Client: A leucine on one of the target's helices sits ringed by binder side chains. The target is a response regulator from Hyphomicrobiales.

Target sequence: MNALLRLVPAGPPRRAGHIASKTTTEQPGNGHQRPSTVLVVEDEILIRMPVADYLRDCGYRVLEASNAAEAQALFRASEPIEIVFSDVNMPGGMNGFALAQWVRQEYPDVRIILTSGIASTARNAEQVCAEGSFLEKPYSYEALAAHIKRLLAAGV

Starting binder sequence: SKEAFERLVRVAKKFMRQFRKAYPERLDLDRFVKKFVRHLEMNNYTGIKVKKLSENKYRIRLKYKKNRFTIIASKEGDDIWLNIR

This is the structural model for those sequences.
């Protein structure tokens, strides 16, 4: 069996001047409890976007941040976040360990999952997250979703 | 198997859309292959072996369960092609 797929560039960006009047017209018609919110913290868009897409397909509300400062801003904006999934190695002044420590201190009900691809960093993350809240790279989307489900079931 | 092949095609198509969304103006083959391999790992593909055949062509070999696949990723002009076998 063979398949031939073609990817064509999207082309030049459209000129400025579009007015995106995206009015939210959500109708919570059922009185459902809201889906659990996962904050994904990852600086690389081709890691962050697919992870977020997968978790949304699983039924989660997903917030995205590209660094620790953005993540902290989302917490300070009173977003209801149940789980943080963060890469340990991020550019800037605060890495994933420091973010996890800050979240644990300021928002103790929030669960934390750290991920790393560097063996020495992975071992250090395991020591910081002795509760088994660590995913070593490479991980599958299914393994991540299972980890999240387990942490949410163990909550409260 | 036909089901395993069709799964790989869906995974590849999804990645191609995500890649274009992230890099809409110019498609870099080296970056594409690097990120595609990671996406394959995230989708439970194993035994991934990548060989650069030329400046504009890569061969990617991979496994899923009892199935083995070869993907030729190439750039022709501004376009990226995946030939999945």
């Amino acid at each position: 069996m063979n398949a031939l797929l073609r990817l064509v560039p999207a082309g030049p960006p459209r000129r400025a001047g579009h007015i995106a009047s995206k009015t939210t017209t959500e109708q919570p018609g059922n009185g459902h409890q809201r889906p659990s919110t996962v904050l994904v913290v990852e600086d690389e868009i081709l890691i962050r976007m697919p992870v977020a897409d997968y978790l949304r397909d699983c039924g989660y509300r997903v917030l995205e941040a590209s660094n620790a400062a953005e993540a902290q801003a989302l917490f300070r904006a009173s977003e209801p976040i149940e789980i943080v999934f963060s890469d340990v190695n991020m550019p800037g002044g605060m890495n994933g360990f420091a973010l996890a420590q800050w979240v644990r201190q300021e928002y103790p009900d929030v669960r934390i999952i750290l991920t790393s691809g560097i063996a020495s960093t992975a071992r250090n993350a395991e020591q910081v997250c002795a509760e088994g809240s660590f995913l070593e790279k490479p991980y599958s989307y299914e393994a991540l979703a299972a980890h999240i489900k387990r942490l949410l079931a163990a909550g409260v | 198997s036909k089901e395993a092949f069709e799964r790989l095609v869906r995974v590849a198509k999804k990645f191609m859309r995500q890649f274009r969304k992230a890099y809409p103006e110019r498609l870099d083959l080296d970056r594409f292959v690097k990120k595609f391999v990671r996406h394959l790992e995230m989708n439970n593909y194993t035994g991934i072996k990548v060989k650069k055949l030329s400046e504009n062509k890569y061969r990617i070999r991979l496994k899923y369960k009892k199935n083995r696949f070869t993907i030729i990723a190439s750039k022709e002009g501004d376009d990226i092609w995946l030939n999945i076998r």

How does this minibinder sit?

Consultant: Its helices cover that leucine, Leu46, and reach the target's Tyr141, while its last strand pairs with the target's N-terminal strand. Every structure and binding effect here is computed, with nothing measured. Edits are to the binder, and each variant is compared with the reference, the best design so far.

Client: Would p.Lys21Met leave binding unaffected?

Consultant: Yes, predicted binding is essentially unaffected. Either side chain rests on the target's Met49 from the first helix, so the charge seems dispensable.

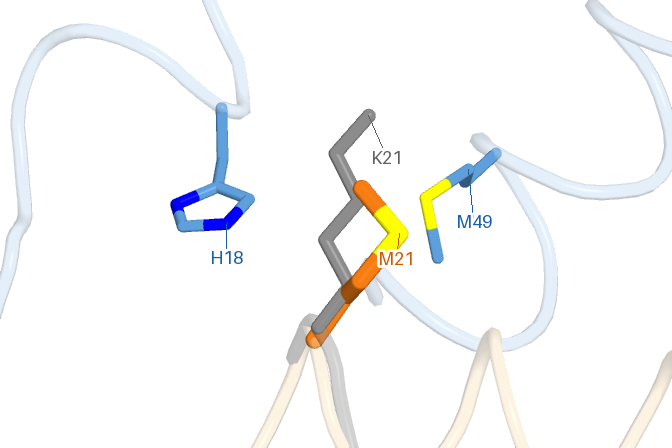
Close-up of p.Lys21Met with target His18 and Met49, showing the old side chain in gray, the new in orange and target residues in blue. Dashes in these pictures mark polar contacts in a single prediction; some don't hold up in repeat predictions, and the text doesn't count them.

Client: I'm worried p.Lys35Arg might wreck binding. Should I be?

Consultant: No, it is predicted to leave binding alone. On the second helix, arginine keeps lysine's salt bridge to target Glu44 and its packing against Leu46.

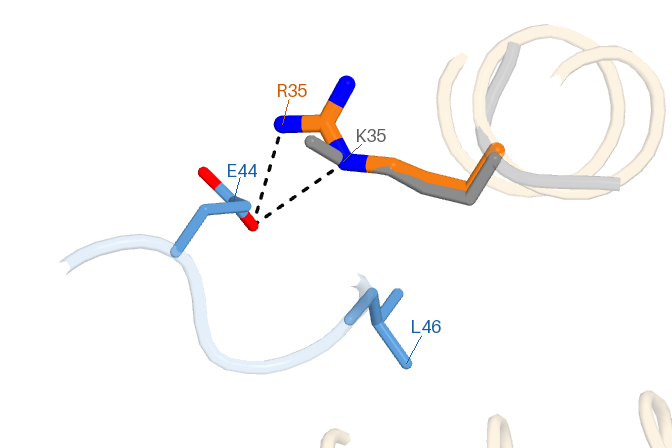
Close-up of p.Lys35Arg with target Glu44 and Leu46.

Client: Which way does p.Phe5Leu shift affinity?

Consultant: Downward, by prediction. Phe5, early in the first helix, covers the target's Met1, Asn2 and Ala3. The variant has no reliable pose, perhaps because leucine cannot replace that broad ring.

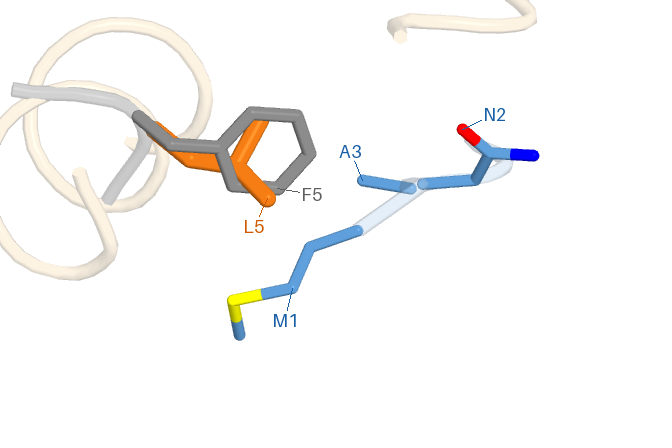
Close-up of p.Phe5Leu with target Met1, Asn2 and Ala3.

Client: Is it true that p.Asn83Leu + p.Arg85Tyr makes no difference?

Consultant: Yes, computed binding is about the same. On the last strand, position 83 still lies against target Leu4, and position 85 still only grazes Met1 and Asn2.

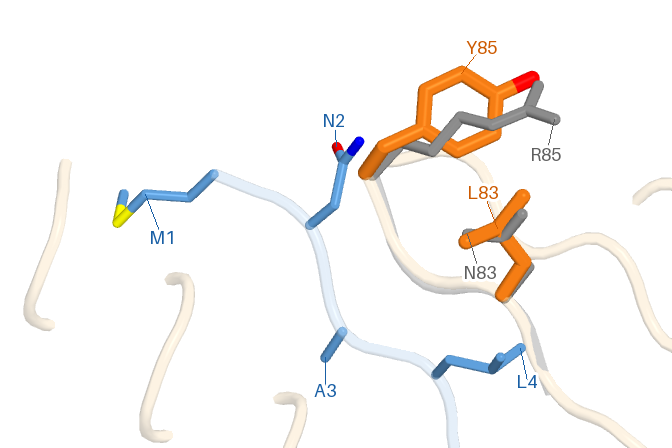
Close-up of p.Asn83Leu + p.Arg85Tyr with target Met1 through Leu4.

Client: Should I worry about p.Lys13Asn + p.Glu25Pro?

Consultant: Yes, binding is predicted to worsen. In the reference, Lys13 on the first helix meets target Leu5, and loop residue Glu25 meets Pro13. The variant's placement is uncertain, and either edit could be responsible.

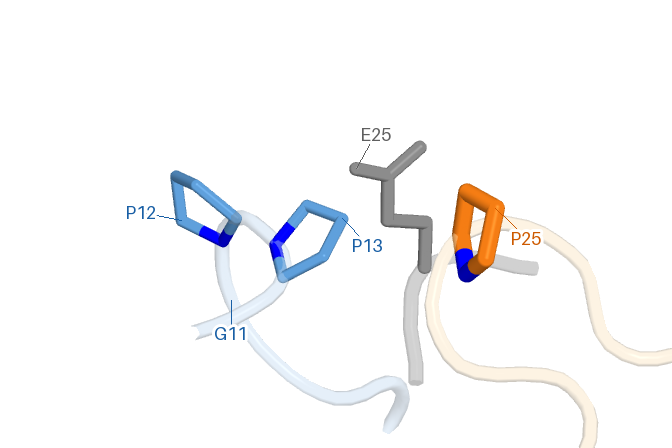
Close-up of p.Glu25Pro with target Gly11, Pro12 and Pro13.

Client: Predict the direction for p.Met16Val.

Consultant: Affinity likely drops. Met16 reaches from the first helix across target Leu5, Arg6 and Leu7. No dependable pose emerges with valine, which is probably too short for that span.

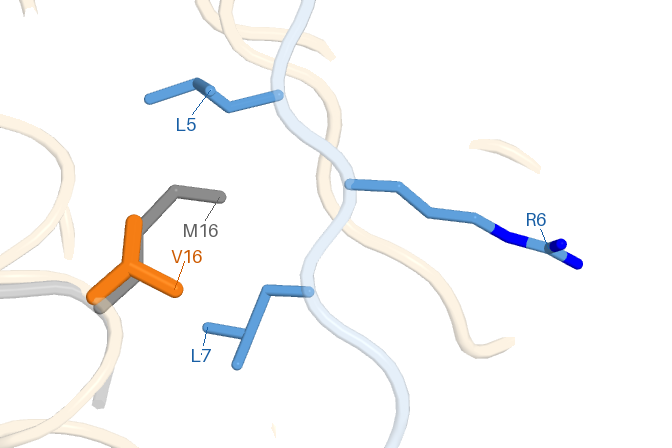
Close-up of p.Met16Val with target Leu5, Arg6 and Leu7.

Client: Does binding stay put with p.Val9Leu?

Consultant: Yes, essentially, in the prediction. Val9, on the first helix, only brushes target Ala3 and Leu5. Leucine settles against Ala3, to no evident benefit.

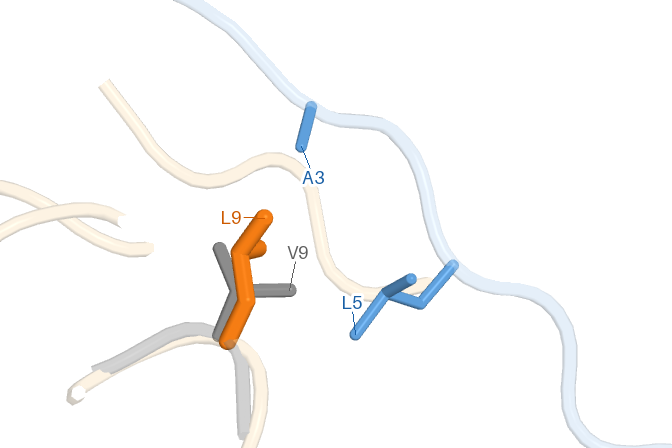
Close-up of p.Val9Leu with target Ala3 and Leu5.

Client: Could p.Met42Asn + p.Asp79Trp wreck binding?

Consultant: Yes, predicted binding is far worse, with no trustworthy pose. Met42, on the second helix, lies against target Tyr139 and Tyr141, while Asp79, on the last strand, forms a salt bridge with Arg6. Losing either the greasy side chain or the charge could matter.

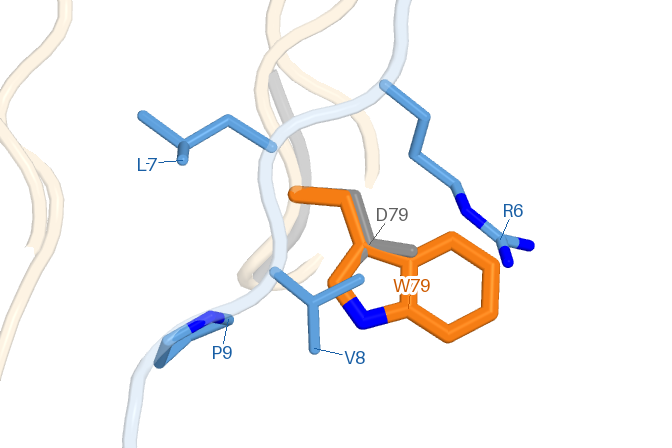
Close-up of p.Asp79Trp with target Arg6 through Pro9.

Client: Where does p.Glu25Ile + p.Ile84Gln take affinity?

Consultant: Sharply down, by prediction. Glu25 touches target Pro13, and Ile84 pairs backbones with Ala3. Glutamine could keep that bond in principle, but the variant cannot be placed reliably, so the cause stays open.

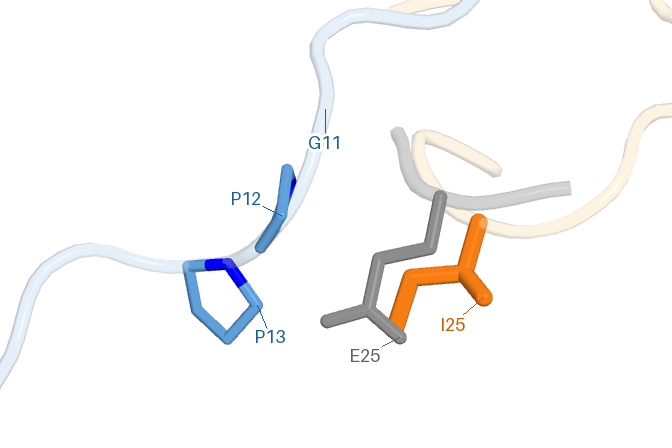
Close-up of p.Glu25Ile, laid onto the reference pose, with target Gly11, Pro12 and Pro13.

Client: Would p.Met16Phe + p.Asn83Ile leave binding as it is?

Consultant: No, it is expected to drop, and the pose is unresolved. A rigid ring may fit target Leu5 through Leu7 less well than flexible methionine, though isoleucine in place of Asn83, beside target Leu4, could contribute.

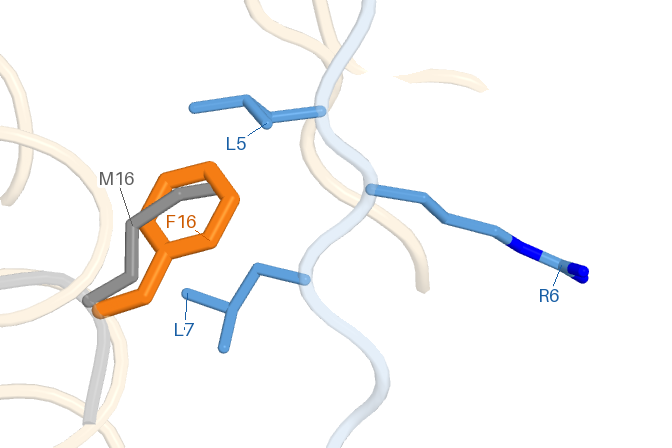
Close-up of p.Met16Phe with target Leu5, Arg6 and Leu7.

Client: I'm uneasy about p.Gln18Phe + p.Trp81Asp. Should I be?

Consultant: No, it is predicted to enhance binding greatly, and becomes the reference. On the first helix, Phe18 gives up glutamine's hydrogen bond to target Asp53 and packs against Met49, Pro50 and Asp53. On the last strand, Asp81 trades tryptophan's packing on target Leu4 and Arg6 for a salt bridge with Arg6. Binder Lys14 also gains a salt bridge to Asp53, and binder His39 touches Pro50. A ring on a nonpolar patch and an acid beside arginine both make sense, but the credit cannot be divided.

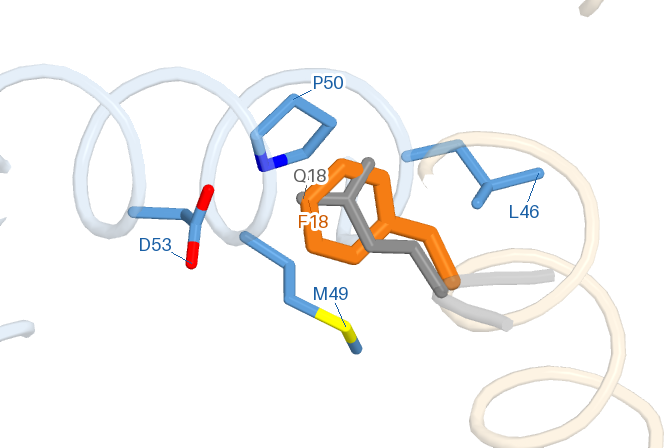
Close-up of p.Gln18Phe with target Leu46, Met49, Pro50 and Asp53.

Client: Which direction for p.Phe18Trp + p.Glu25Lys?

Consultant: Affinity likely falls steeply, and no credible pose appears. Tryptophan may be too bulky for Phe18's place over target Met49 and Pro50, but the charge also reverses at Glu25, which now lies against target Gly11 and Pro12.

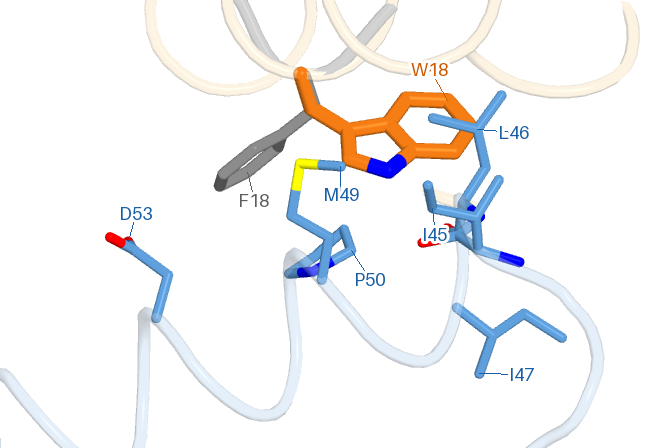
Close-up of p.Phe18Trp, laid onto the reference pose, with target Ile45, Leu46, Ile47, Met49, Pro50 and Asp53.

Client: Is binding indifferent to p.Glu25Asp + p.Met42Asn?

Consultant: No, modelled binding drops a long way. The shorter Asp25 only skims target Pro9 and Gly11. Asn42 keeps the contacts with target Tyr141 but swaps packing on Tyr139 for a hydrogen bond to its backbone. Reduced packing at either site may be the cost.

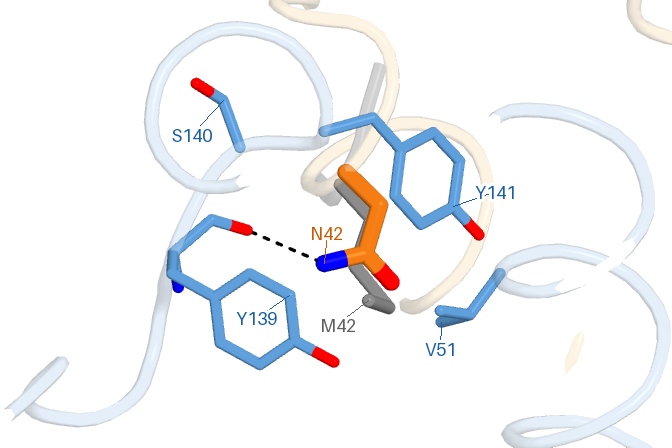
Close-up of p.Met42Asn with target Val51, Tyr139, Ser140 and Tyr141.

Client: Is p.Pro24Met + p.Leu82Asn cause for concern?

Consultant: Yes, binding is predicted to be much worse, without a convincing pose. Loop residue Pro24 bonds backbone to backbone with target Ala10 and Gly11, as strand residue Leu82 does with Leu5. The original side chains may hold those backbones in position.

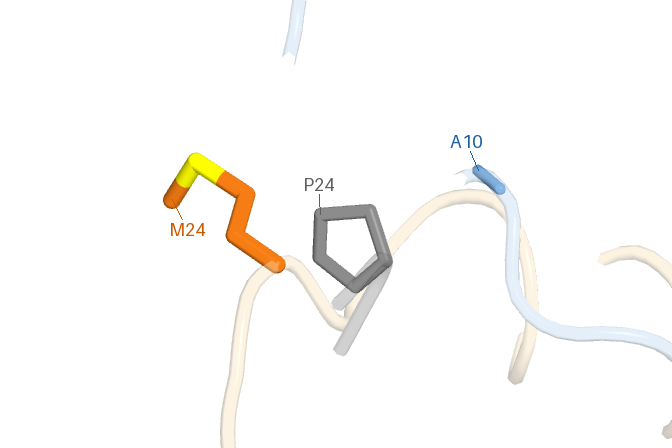
Close-up of p.Pro24Met, laid onto the reference pose, with target Ala10.

Client: Predict how p.Lys35Tyr shifts affinity.

Consultant: Upward; affinity likely rises, and this becomes the reference. Tyrosine replaces the salt bridge to target Glu44 with a hydrogen bond and packs against Glu44, Leu46 and Ile47. Since arginine changes little here, wider nonpolar coverage probably explains the gain. Elsewhere, binder Val9 settles onto target Leu5, and binder His39 leaves Pro50.

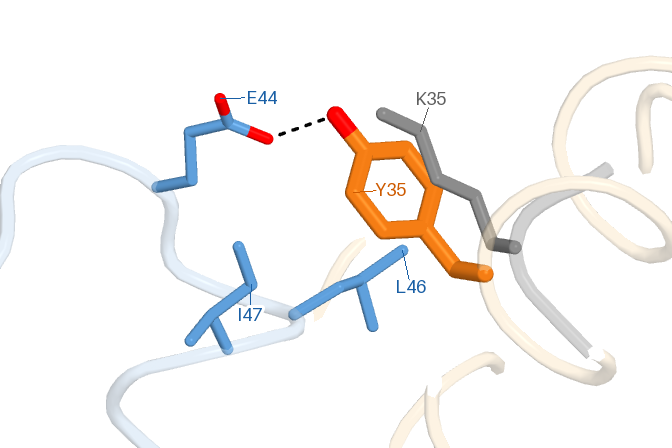
Close-up of p.Lys35Tyr with target Glu44, Leu46 and Ile47.

Client: Would p.Ser1Tyr + p.Val9Asn leave binding unaffected?

Consultant: No, predicted binding drops. At the binder's tip, Tyr1 rests on target Met1, which serine hardly reaches, but Asn9 loses valine's packing on Leu5. Position 9 may need to be nonpolar, though neither edit is isolated.

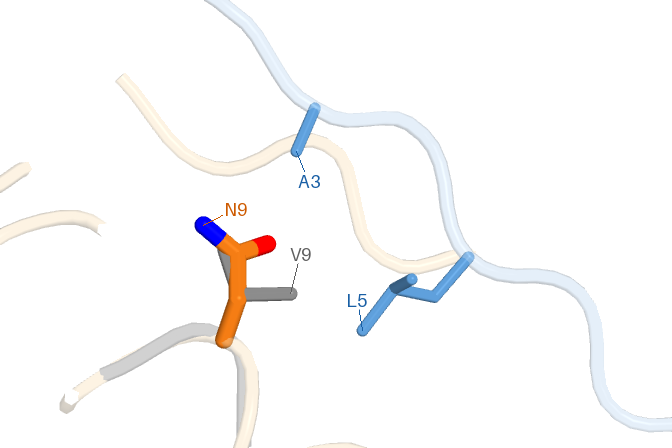
Close-up of p.Val9Asn with target Ala3 and Leu5.

Client: Might p.Ala22Met hurt binding?

Consultant: Yes, binding is expected to worsen. Ala22, at the end of the first helix, fits against target Ile45 and Leu46. Methionine keeps both and adds Met49, so the contacts alone don't explain the loss; crowding is possible.

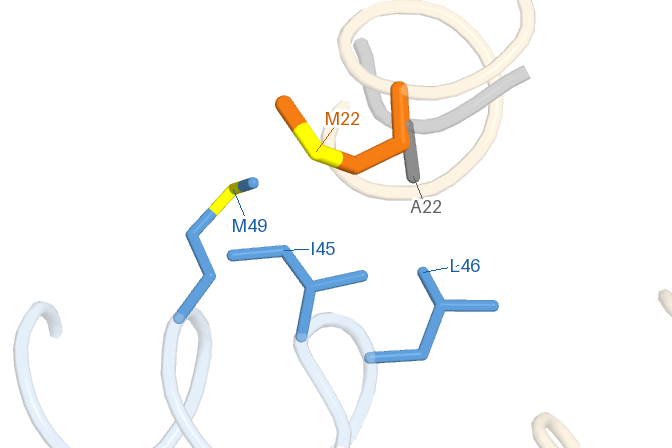
Close-up of p.Ala22Met with target Ile45, Leu46 and Met49.

Client: Which way does p.Pro24Ser + p.Met42Val move affinity?

Consultant: Downward, in the prediction. Ser24 keeps the backbone bond to target Ala10 but not Gly11, and Val42 keeps Tyr141 but not Tyr139. Binder Leu27 also loses target Val8, and binder His39 loses Tyr141. Both regions seem to loosen.

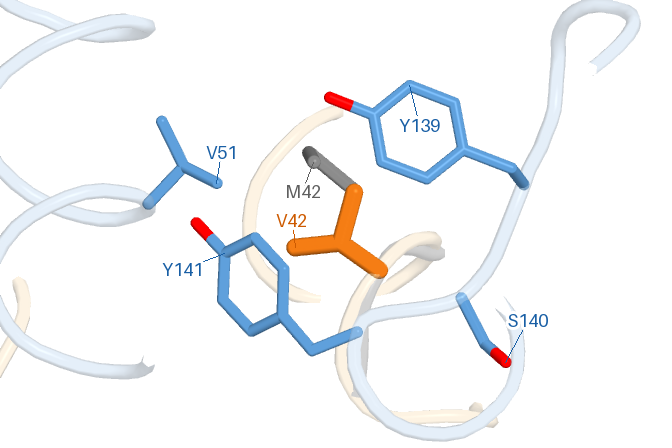
Close-up of p.Pro24Ser + p.Met42Val with target Val51, Tyr139, Ser140 and Tyr141.

Client: Which design comes out best?

Consultant: The one carrying p.Gln18Phe + p.Lys35Tyr + p.Trp81Asp. Its modelled interface is confident, and its predicted binding is far better than the starting design's.

Final sequence: SKEAFERLVRVAKKFMRFFRKAYPERLDLDRFVKYFVRHLEMNNYTGIKVKKLSENKYRIRLKYKKNRFTIIASKEGDDIDLNIR

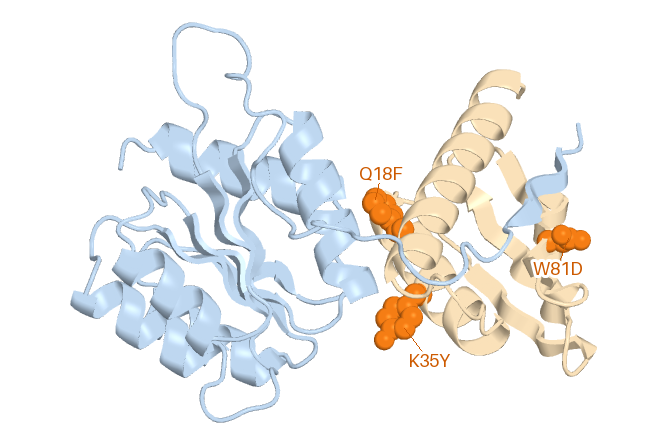
The whole final complex, with the target pale blue, the binder pale orange and side chains that differ from the start as orange spheres.

Client: So what does this target want from a binder?

Consultant: On the target helix around Leu46, the predictions favor aromatic cover: binder Tyr35 over Leu46 and Ile47, with a hydrogen bond to Glu44, and Phe18 over Met49 and Pro50. Binder position 22 does better small, and Lys14 complements target Asp53 and Asp57.

Along the target's N-terminal stretch, they favor backbone pairing through binder Ile80, Leu82 and Ile84, with Phe5, a nonpolar residue at 9 and flexible Met16 packed alongside, and Asp81 facing target Arg6. Binder Pro24 and Glu25 beside the target's proline-rich loop, and Met42 against its Tyr139 and Tyr141, look worth keeping, although that evidence, like the evidence for Phe18 and Asp81, comes from paired edits.

Binder positions 21, 83 and 85 appear to allow some variation. The predictions argue against shrinking Phe5 or Met16, enlarging Ala22 and, less certainly, putting polar side chains at 9, 42, 82 or 84.